User: What is the target?

Reply: It is a RelE/ParE family toxin from a type II toxin-antitoxin system in Bacteroidota.

User: Its sequence is: MEVRFRNIYLEKLFQGIEIKKKPLYSEETVIGFKKAIIKIAMADNSVQLRKLKSLHFEALKGNRQGQYSIRVNKKYRLIFTFEQTQIVISEVVMIEELSNHYK

The starting minibinder, of 87 residues, is: MSKEKKRRREKIKIIIFGLEELAESIDDEKIREKFRRLGEIFKRVEDTGSEEDYEDAKKEFKKVVKSAHNLKKKLERLLRLLLLLIN

Co-folded model of the target and the binder:
Amino acid sequence: MEVRFRNIYLEKLFQGIEIKKKPLYSEETVIGFKKAIIKIAMADNSVQLRKLKSLHFEALKGNRQGQYSIRVNKKYRLIFTFEQTQIVISEVVMIEELSNHYK
Amino acid sequence: MSKEKKRRREKIKIIIFGLEELAESIDDEKIREKFRRLGEIFKRVEDTGSEEDYEDAKKEFKKVVKSAHNLKKKLERLLRLLLLLIN
């Protein structure tokens, strides 16, 4: 699937661009985050992404309805949405948040 | 180890992971072997920590990308992500 970032901090984090402030995430969390992005990119569609049981794919509820998550590590989940483009070939995943608290 | 070398080593780990995923998904044996060999080059750079070896590995990565034709769209998207990482 195509991956895009709504969150500019996470886009810079993925690229390894230096951020002036103290890091928000541990080295292990950043590695897990980058691996999660690669796994989304390799998936053909959301159905294939759901088959990766180690990711613990979830559709979120309540105030986060319409958002989805996959597991990054014991503490963090990657929050994203699906968008359709004029290019019908694949779903676009919009990266929203790297969160240690979700519901 | 300096902060910059540590960040480079982290970047290399993710590049290796992405190259291995890519190689497993490529049907053409010649192209698959190019990406597998590229992964081995980055593994050696991880071990040496050499900036010169890293720059040489980046040049080799770009050469392999230029020579890889007729990849599935998902593989081309992964390559774009890996190129962002390599910057």
């Amino acid at each position: 699937m195509e991956v895009r970032f709504r969150n500019i901090y996470l886009e810079k984090l993925f690229q390894g661009i230096e951020i002036k402030k103290k890091p928000l995430y541990s080295e292990e969390t950043v590695i897990g985050f980058k691996k999660a992005i690669i796994k989304i990119a390799m998936a053909d569609n959301s159905v294939q992404l759901r088959k990766l049981k180690s990711l613990h794919f979830e559709a979120l509820k309540g105030n986060r309805q319409g958002q989805y998550s996959i597991r990054v590590n014991k503490k963090y989940r990657l929050i994203f949405t699906f968008e359709q483009t004029q290019i019908v070939i694949s779903e676009v995943v919009m990266i929203e948040e790297l969160s240690n608290h979700y519901k | 180890m300096s902060k910059e070398k540590k960040r480079r080593r982290e970047k290399i780990k993710i590049i290796i992971f992405g190259l291995e995923e890519l190689a497993e998904s490529i049907d053409d044996e010649k192209i698959r072997e190019k990406f597998r060999r590229l992964g081995e080059i980055f593994k050696r750079v991880e071990d040496t920590g050499s900036e010169e070896d890293y720059e040489d590995a980046k040049k080799e990565f770009k050469k392999v990308v230029k020579s890889a034709h007729n990849l599935k769209k998902k593989l081309e998207r992964l390559l774009r992500l890996l190129l962002l990482l390599i910057n």

Where is the site?

Reply: It spans a helical surface from target E27 to M42, along with D44, a patch around F14 and the N-terminus. All structures and outcomes here are computed, not measured. Each trial edits the best binder so far, called the parent.

User: The first trial is E21D+N87M, in helix 1 and at the binder's tail. The parent has no reliable pose, so its contacts are unknown. Does the pair favour binding or disfavour it?

Reply: It is predicted to disfavour it. The variant cannot be placed reliably either, so no contact explains why. The parent stays.

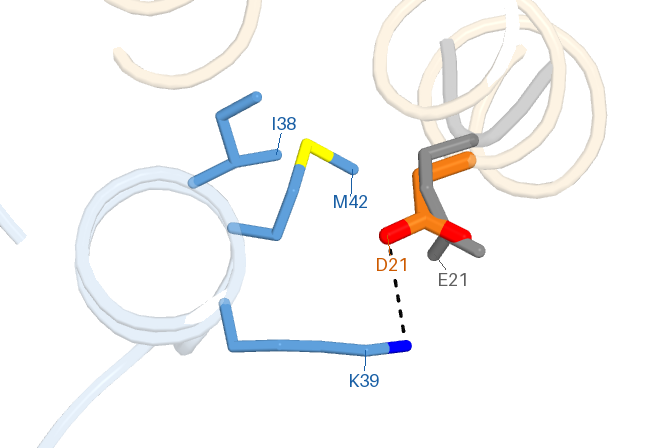
Close-up of E21D, with the old side chain gray, the new one orange, and target I38, K39 and M42 blue. Throughout, dashed lines are the polar contacts of just the one model drawn; the discussion ignores those that don't recur across predictions.

User: Is K13E+L85M, in helices 1 and 4 of that same unplaced parent, expected to keep, gain or lose binding?

Reply: It is expected to gain binding, and both edits carry forward. A pose emerges, with binder E13 against target I31 and salt-bridged to K35, and binder M85 on target F14. Reversing the charge may relieve repulsion from the target's lysines, though neither edit is tested alone.

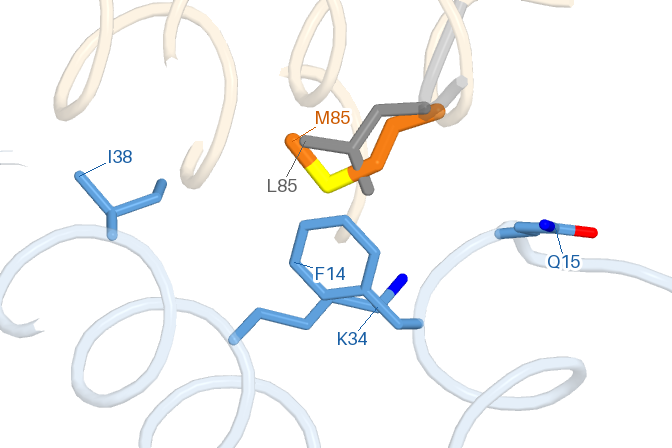
Close-up of L85M with target F14, Q15, K34 and I38.

User: In helix 1, E10 touches target I31 and pairs with K34, while binder K11 has no steady partner. Is E10D+K11L an improvement?

Reply: No, predicted binding is about the same, so the parent stays. Binder D10 keeps target I31 but loses the salt bridge and sits near the like-charged E27. Binder L11 finds no partner, and I14 leaves target K35. That bridge may be dispensable.

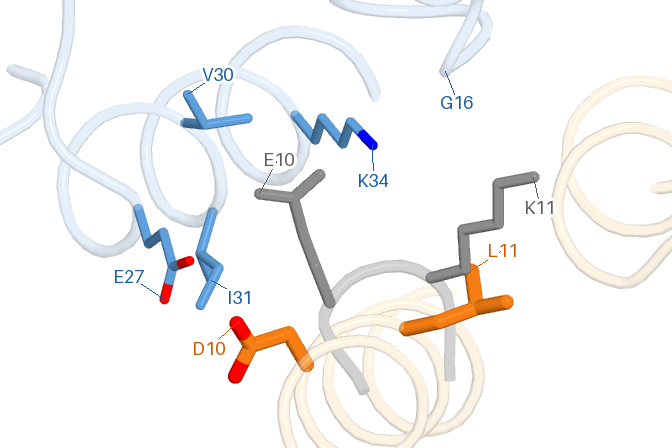
Close-up of E10D+K11L with target G16, E27, I31 and K34.

User: R77, in helix 4, rests on target M1 and E2. What is the impact of R77H on binding strength?

Reply: Predicted strength rises greatly, and the edit is kept. H77 lies against target E2 and V3 and hydrogen-bonds to the V3 backbone, while binder M85 gains target K34. The compact, polar ring probably suits this strand better than a long arginine.

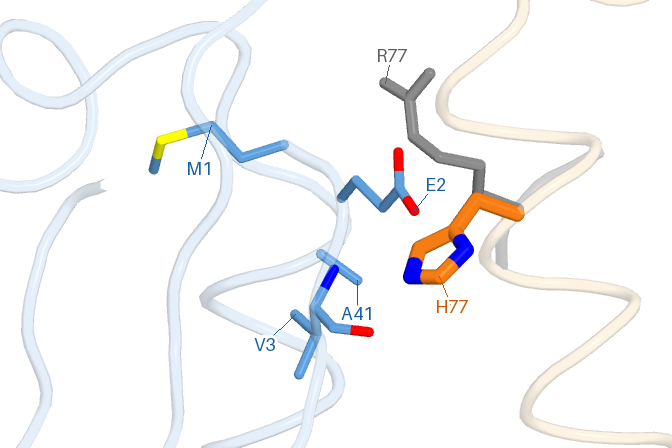
Close-up of R77H with target M1, E2, V3 and A41.

User: F17 in helix 1 covers target K35, I38 and K39, and L78 in helix 4 meets target I38 and M42. True or false: F17Y+L78K and the parent bind about equally?

Reply: True, as modelled, so the parent stays. Binder Y17 loses target K39, and binder K78 trades target I38 for a salt bridge with D44. Binder E21 gains target I38 and a bridge to K39, while binder E13 and K74 lose contacts. The new charge pairs may offset the losses.

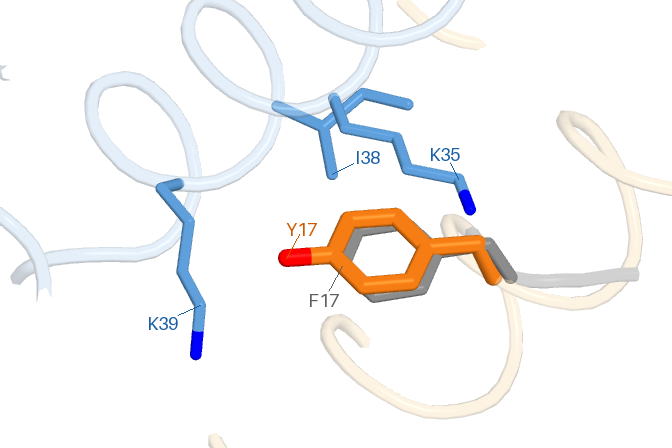
Close-up of F17Y with target K35, I38 and K39.

User: In helix 4, K74 hydrogen-bonds to the target's M42 backbone and pairs with D44, while binder H77 holds target E2 and V3. Does K74V+H77L favour binding or disfavour it?

Reply: It strongly disfavours predicted binding and is dropped. The pose shifts, leaving V74 on target A41 and M42, and L77 on target F14. Neither side chain can form hydrogen bonds or salt bridges, so helix 4 probably loses the anchors that position it.

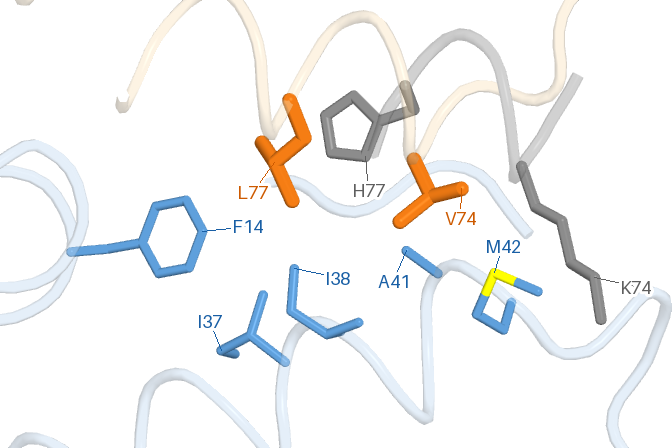
Close-up of K74V+H77L, the old binder laid onto the new pose, with target F14, A41 and M42.

User: Binder E10 contacts target I31 and K34, and G18, also in helix 1, grazes target I38. Should E10R+G18L keep, gain or lose binding?

Reply: It is predicted to lose a great deal and is discarded. No dependable pose remains. Arginine might repel target K34, or leucine might crowd a spot where glycine fits, but the two cannot be separated.

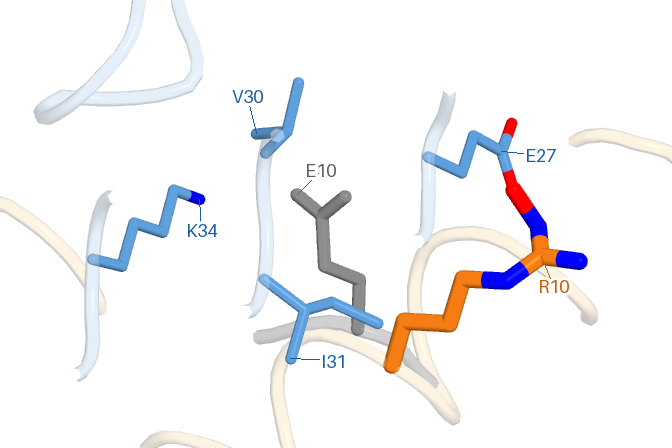
Close-up of E10R with target E27, V30, I31 and K34.

User: K6 in helix 1 brushes target E27, and binder H77 sits on target E2 and V3. Does K6R+H77Y improve binding?

Reply: No, it is a predicted regression, and the parent stays. Binder R6 forms a salt bridge with target E27, and Y77 keeps the backbone hydrogen bond while resting on target E2 and A41. Binder M85 loses target K34. The larger ring may fit less well, but the contacts give no clear explanation.

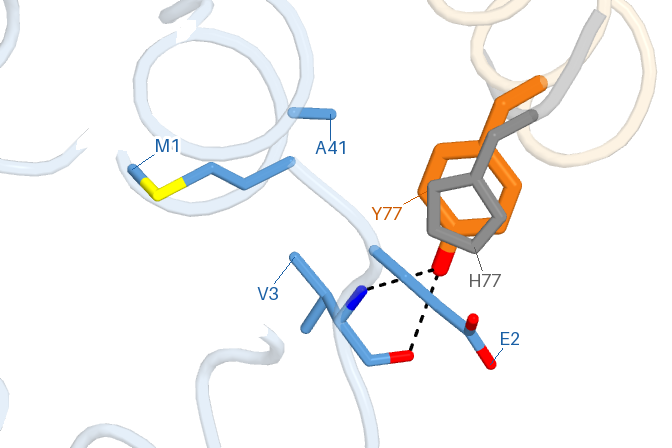
Close-up of H77Y with target M1, E2, V3 and A41.

User: E46 in helix 2 has no lasting target contact, while L78 touches target I38 and M42. How does E46Q+L78A affect binding strength?

Reply: Computed strength decreases, so neither edit is kept. Q46 still has no partner, and A78 reaches only target M42. Shortening the leucine probably leaves this hydrophobic patch less well filled, even though binder L22 and L82 pick up contacts there.

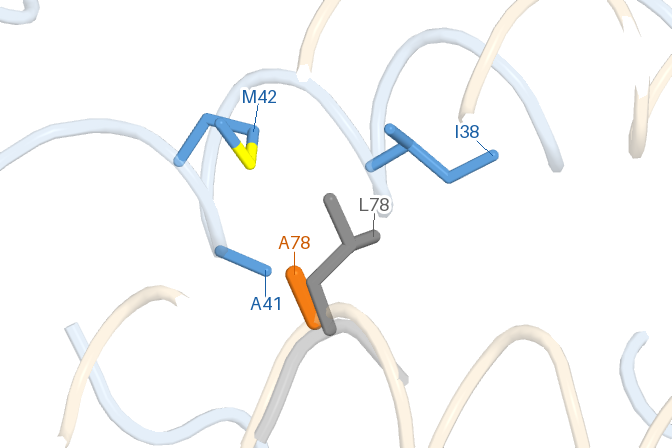
Close-up of L78A with target I38, A41 and M42.

User: K73 in helix 4 only just reaches target I89. True or false: K73F binds about as well as the parent?

Reply: True, by prediction, and the parent is unchanged. F73 leans on target E2, but a nonpolar ring probably gains little from an acidic neighbour at the rim.

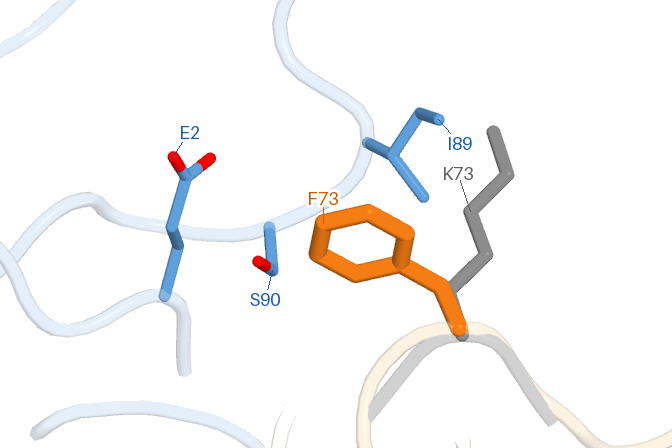
Close-up of K73F with target E2, I89 and S90.

User: Binder E21 skims target I38 and M42, and binder M85 lies on target F14 and K34. Does E21T+M85D favour binding or disfavour it?

Reply: It heavily disfavours modelled binding and is dropped. Binder T21 touches target M42, but D85 has no steady partner, and binder I14, K74 and L75 each lose a contact. A short, charged side chain probably suits target F14 poorly, though E21T may contribute.

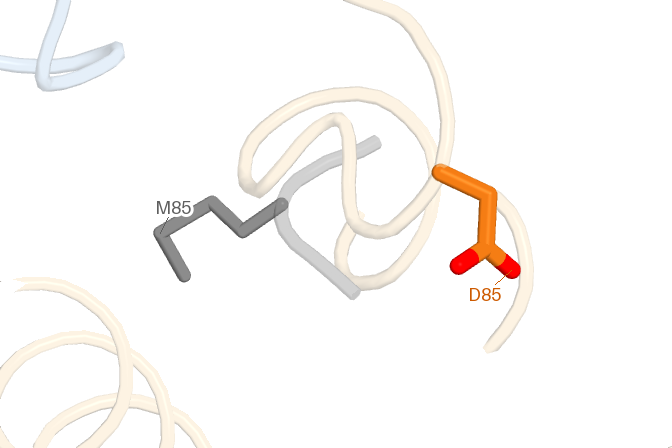
Close-up of M85D, with the old binder laid onto the new pose.

User: Binder E21 lightly touches target I38 and M42, and H77 bonds to the target's V3 backbone. Would E21Y+H77M keep, gain or lose binding?

Reply: A large loss is expected, so the parent stays. The variant has no trustworthy pose. Methionine cannot replace histidine's hydrogen bond, which may matter, as may tyrosine's bulk.

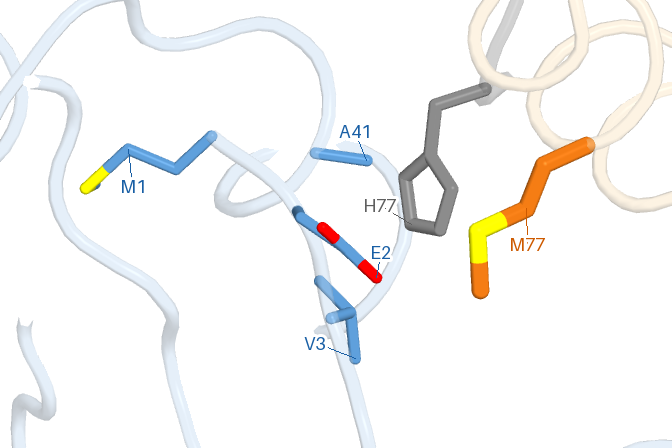
Close-up of H77M with target M1, E2, V3 and A41.

User: Binder K6 hardly reaches target E27, while binder M85 meets target F14 and K34. Is K6M+M85L an improvement?

Reply: No, it is a large predicted regression and is discarded. Both new side chains keep the old partners, while binder E13 loses target I31 and binder E21 gains target M42. These small changes do not explain so large a drop.

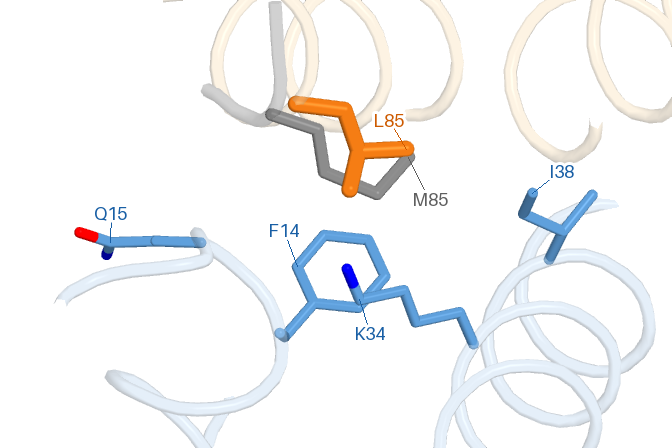
Close-up of M85L with target F14, Q15, K34 and I38.

User: Binder E10 touches target I31 and pairs with K34, and L84 in helix 4 grazes target Q15. What does E10I+L84A do to binding strength?

Reply: Predicted strength increases, and this becomes the parent. Binder I10 nestles against target E27, I31 and K34, and A84 settles on target Q15. Binder K11 gains target G16, while M85 loses target K34. Broader nonpolar packing may outweigh the salt bridge, and alanine may allow a closer approach, but their shares are unknown.

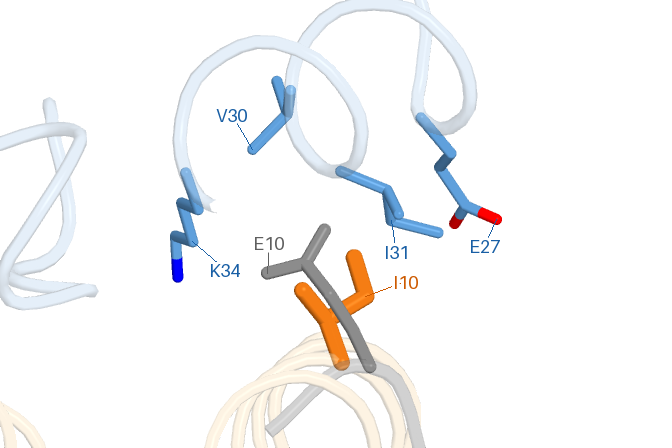
Close-up of E10I with target E27, V30, I31 and K34.

User: I14 in helix 1 sits among target I31, K34 and K35. True or false: I14E and the parent bind about equally?

Reply: False. It is predicted to bind far worse and is dropped. Binder E14 forms a salt bridge with target K34 but loses K35, and binder I10, E13 and K74 each lose a contact. Despite the nearby charges, this spot seems to need a hydrophobe against isoleucine and the lysines' carbon chains.

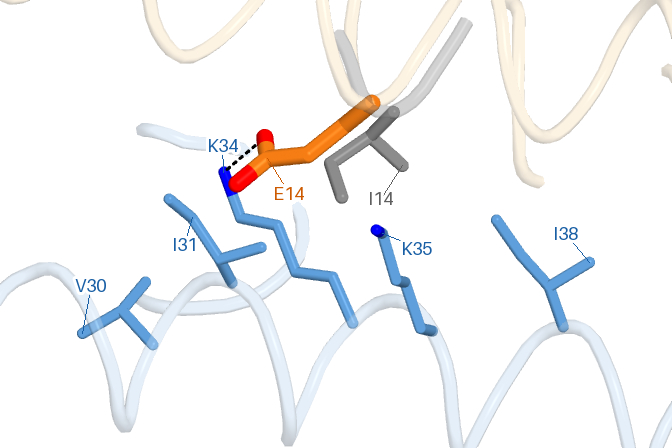
Close-up of I14E with target I31, K34, K35 and I38.

User: Binder F17 spans target K35, I38 and K39, and binder E21 brushes target I38 and M42. Does F17Q+E21D favour binding or disfavour it?

Reply: It sharply disfavours predicted binding, and the parent stays. No reliable pose survives. Losing the ring's broad surface is a plausible cause, but E21D also appears in an earlier losing pair.

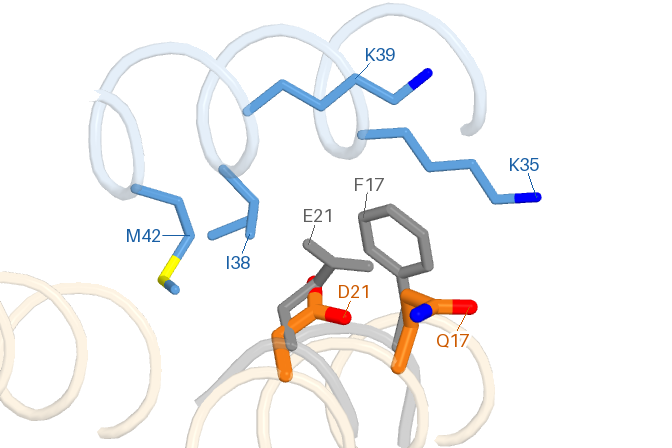
Close-up of F17Q+E21D with target K35, I38, K39 and M42.

User: Which design is best overall?

Reply: It carries E10I+K13E+R77H+L84A+L85M and is predicted to bind far better than the start, with a confidently modelled interface: MSKEKKRRRIKIEIIIFGLEELAESIDDEKIREKFRRLGEIFKRVEDTGSEEDYEDAKKEFKKVVKSAHNLKKKLEHLLRLLLAMIN

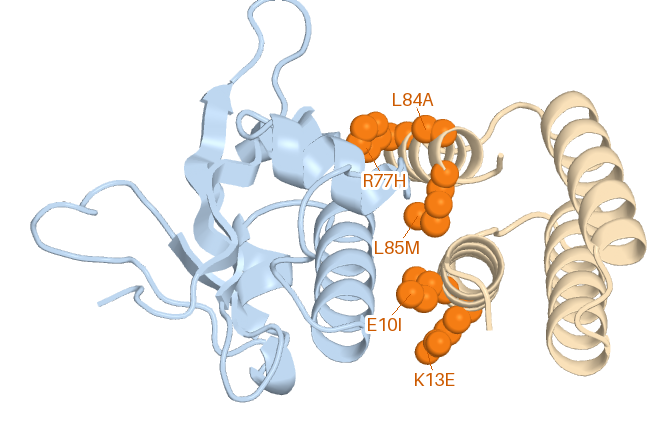
The whole final complex, with the target pale blue, the binder pale orange and side chains that differ from the start as orange spheres.

User: What does this target want from a binder?

Reply: The predictions favour two helices with hydrophobic centres and polar anchors. On binder helix 1, I10, I14 and an aromatic residue at 17 cover the target helix from E27 to K39. Beside them, binder E13 pairs with target K35, and binder R7 with target E18.

On helix 4, L75 and L78 cover target M42, L81 and M85 meet target F14, and a small A84 fits against target Q15. Binder H77 bonds to the target's V3 backbone and is the clearest single gain, while binder K74 holds target M42 and D44.

The predictions argue against an acid at binder position 14, even one that makes a salt bridge. Paired edits suggest, less firmly, avoiding arginine at 10 with bulk at 18, glutamine at 17, alanine at 78, aspartate or leucine at 85, and nonpolar replacements for the anchors at 74 and 77.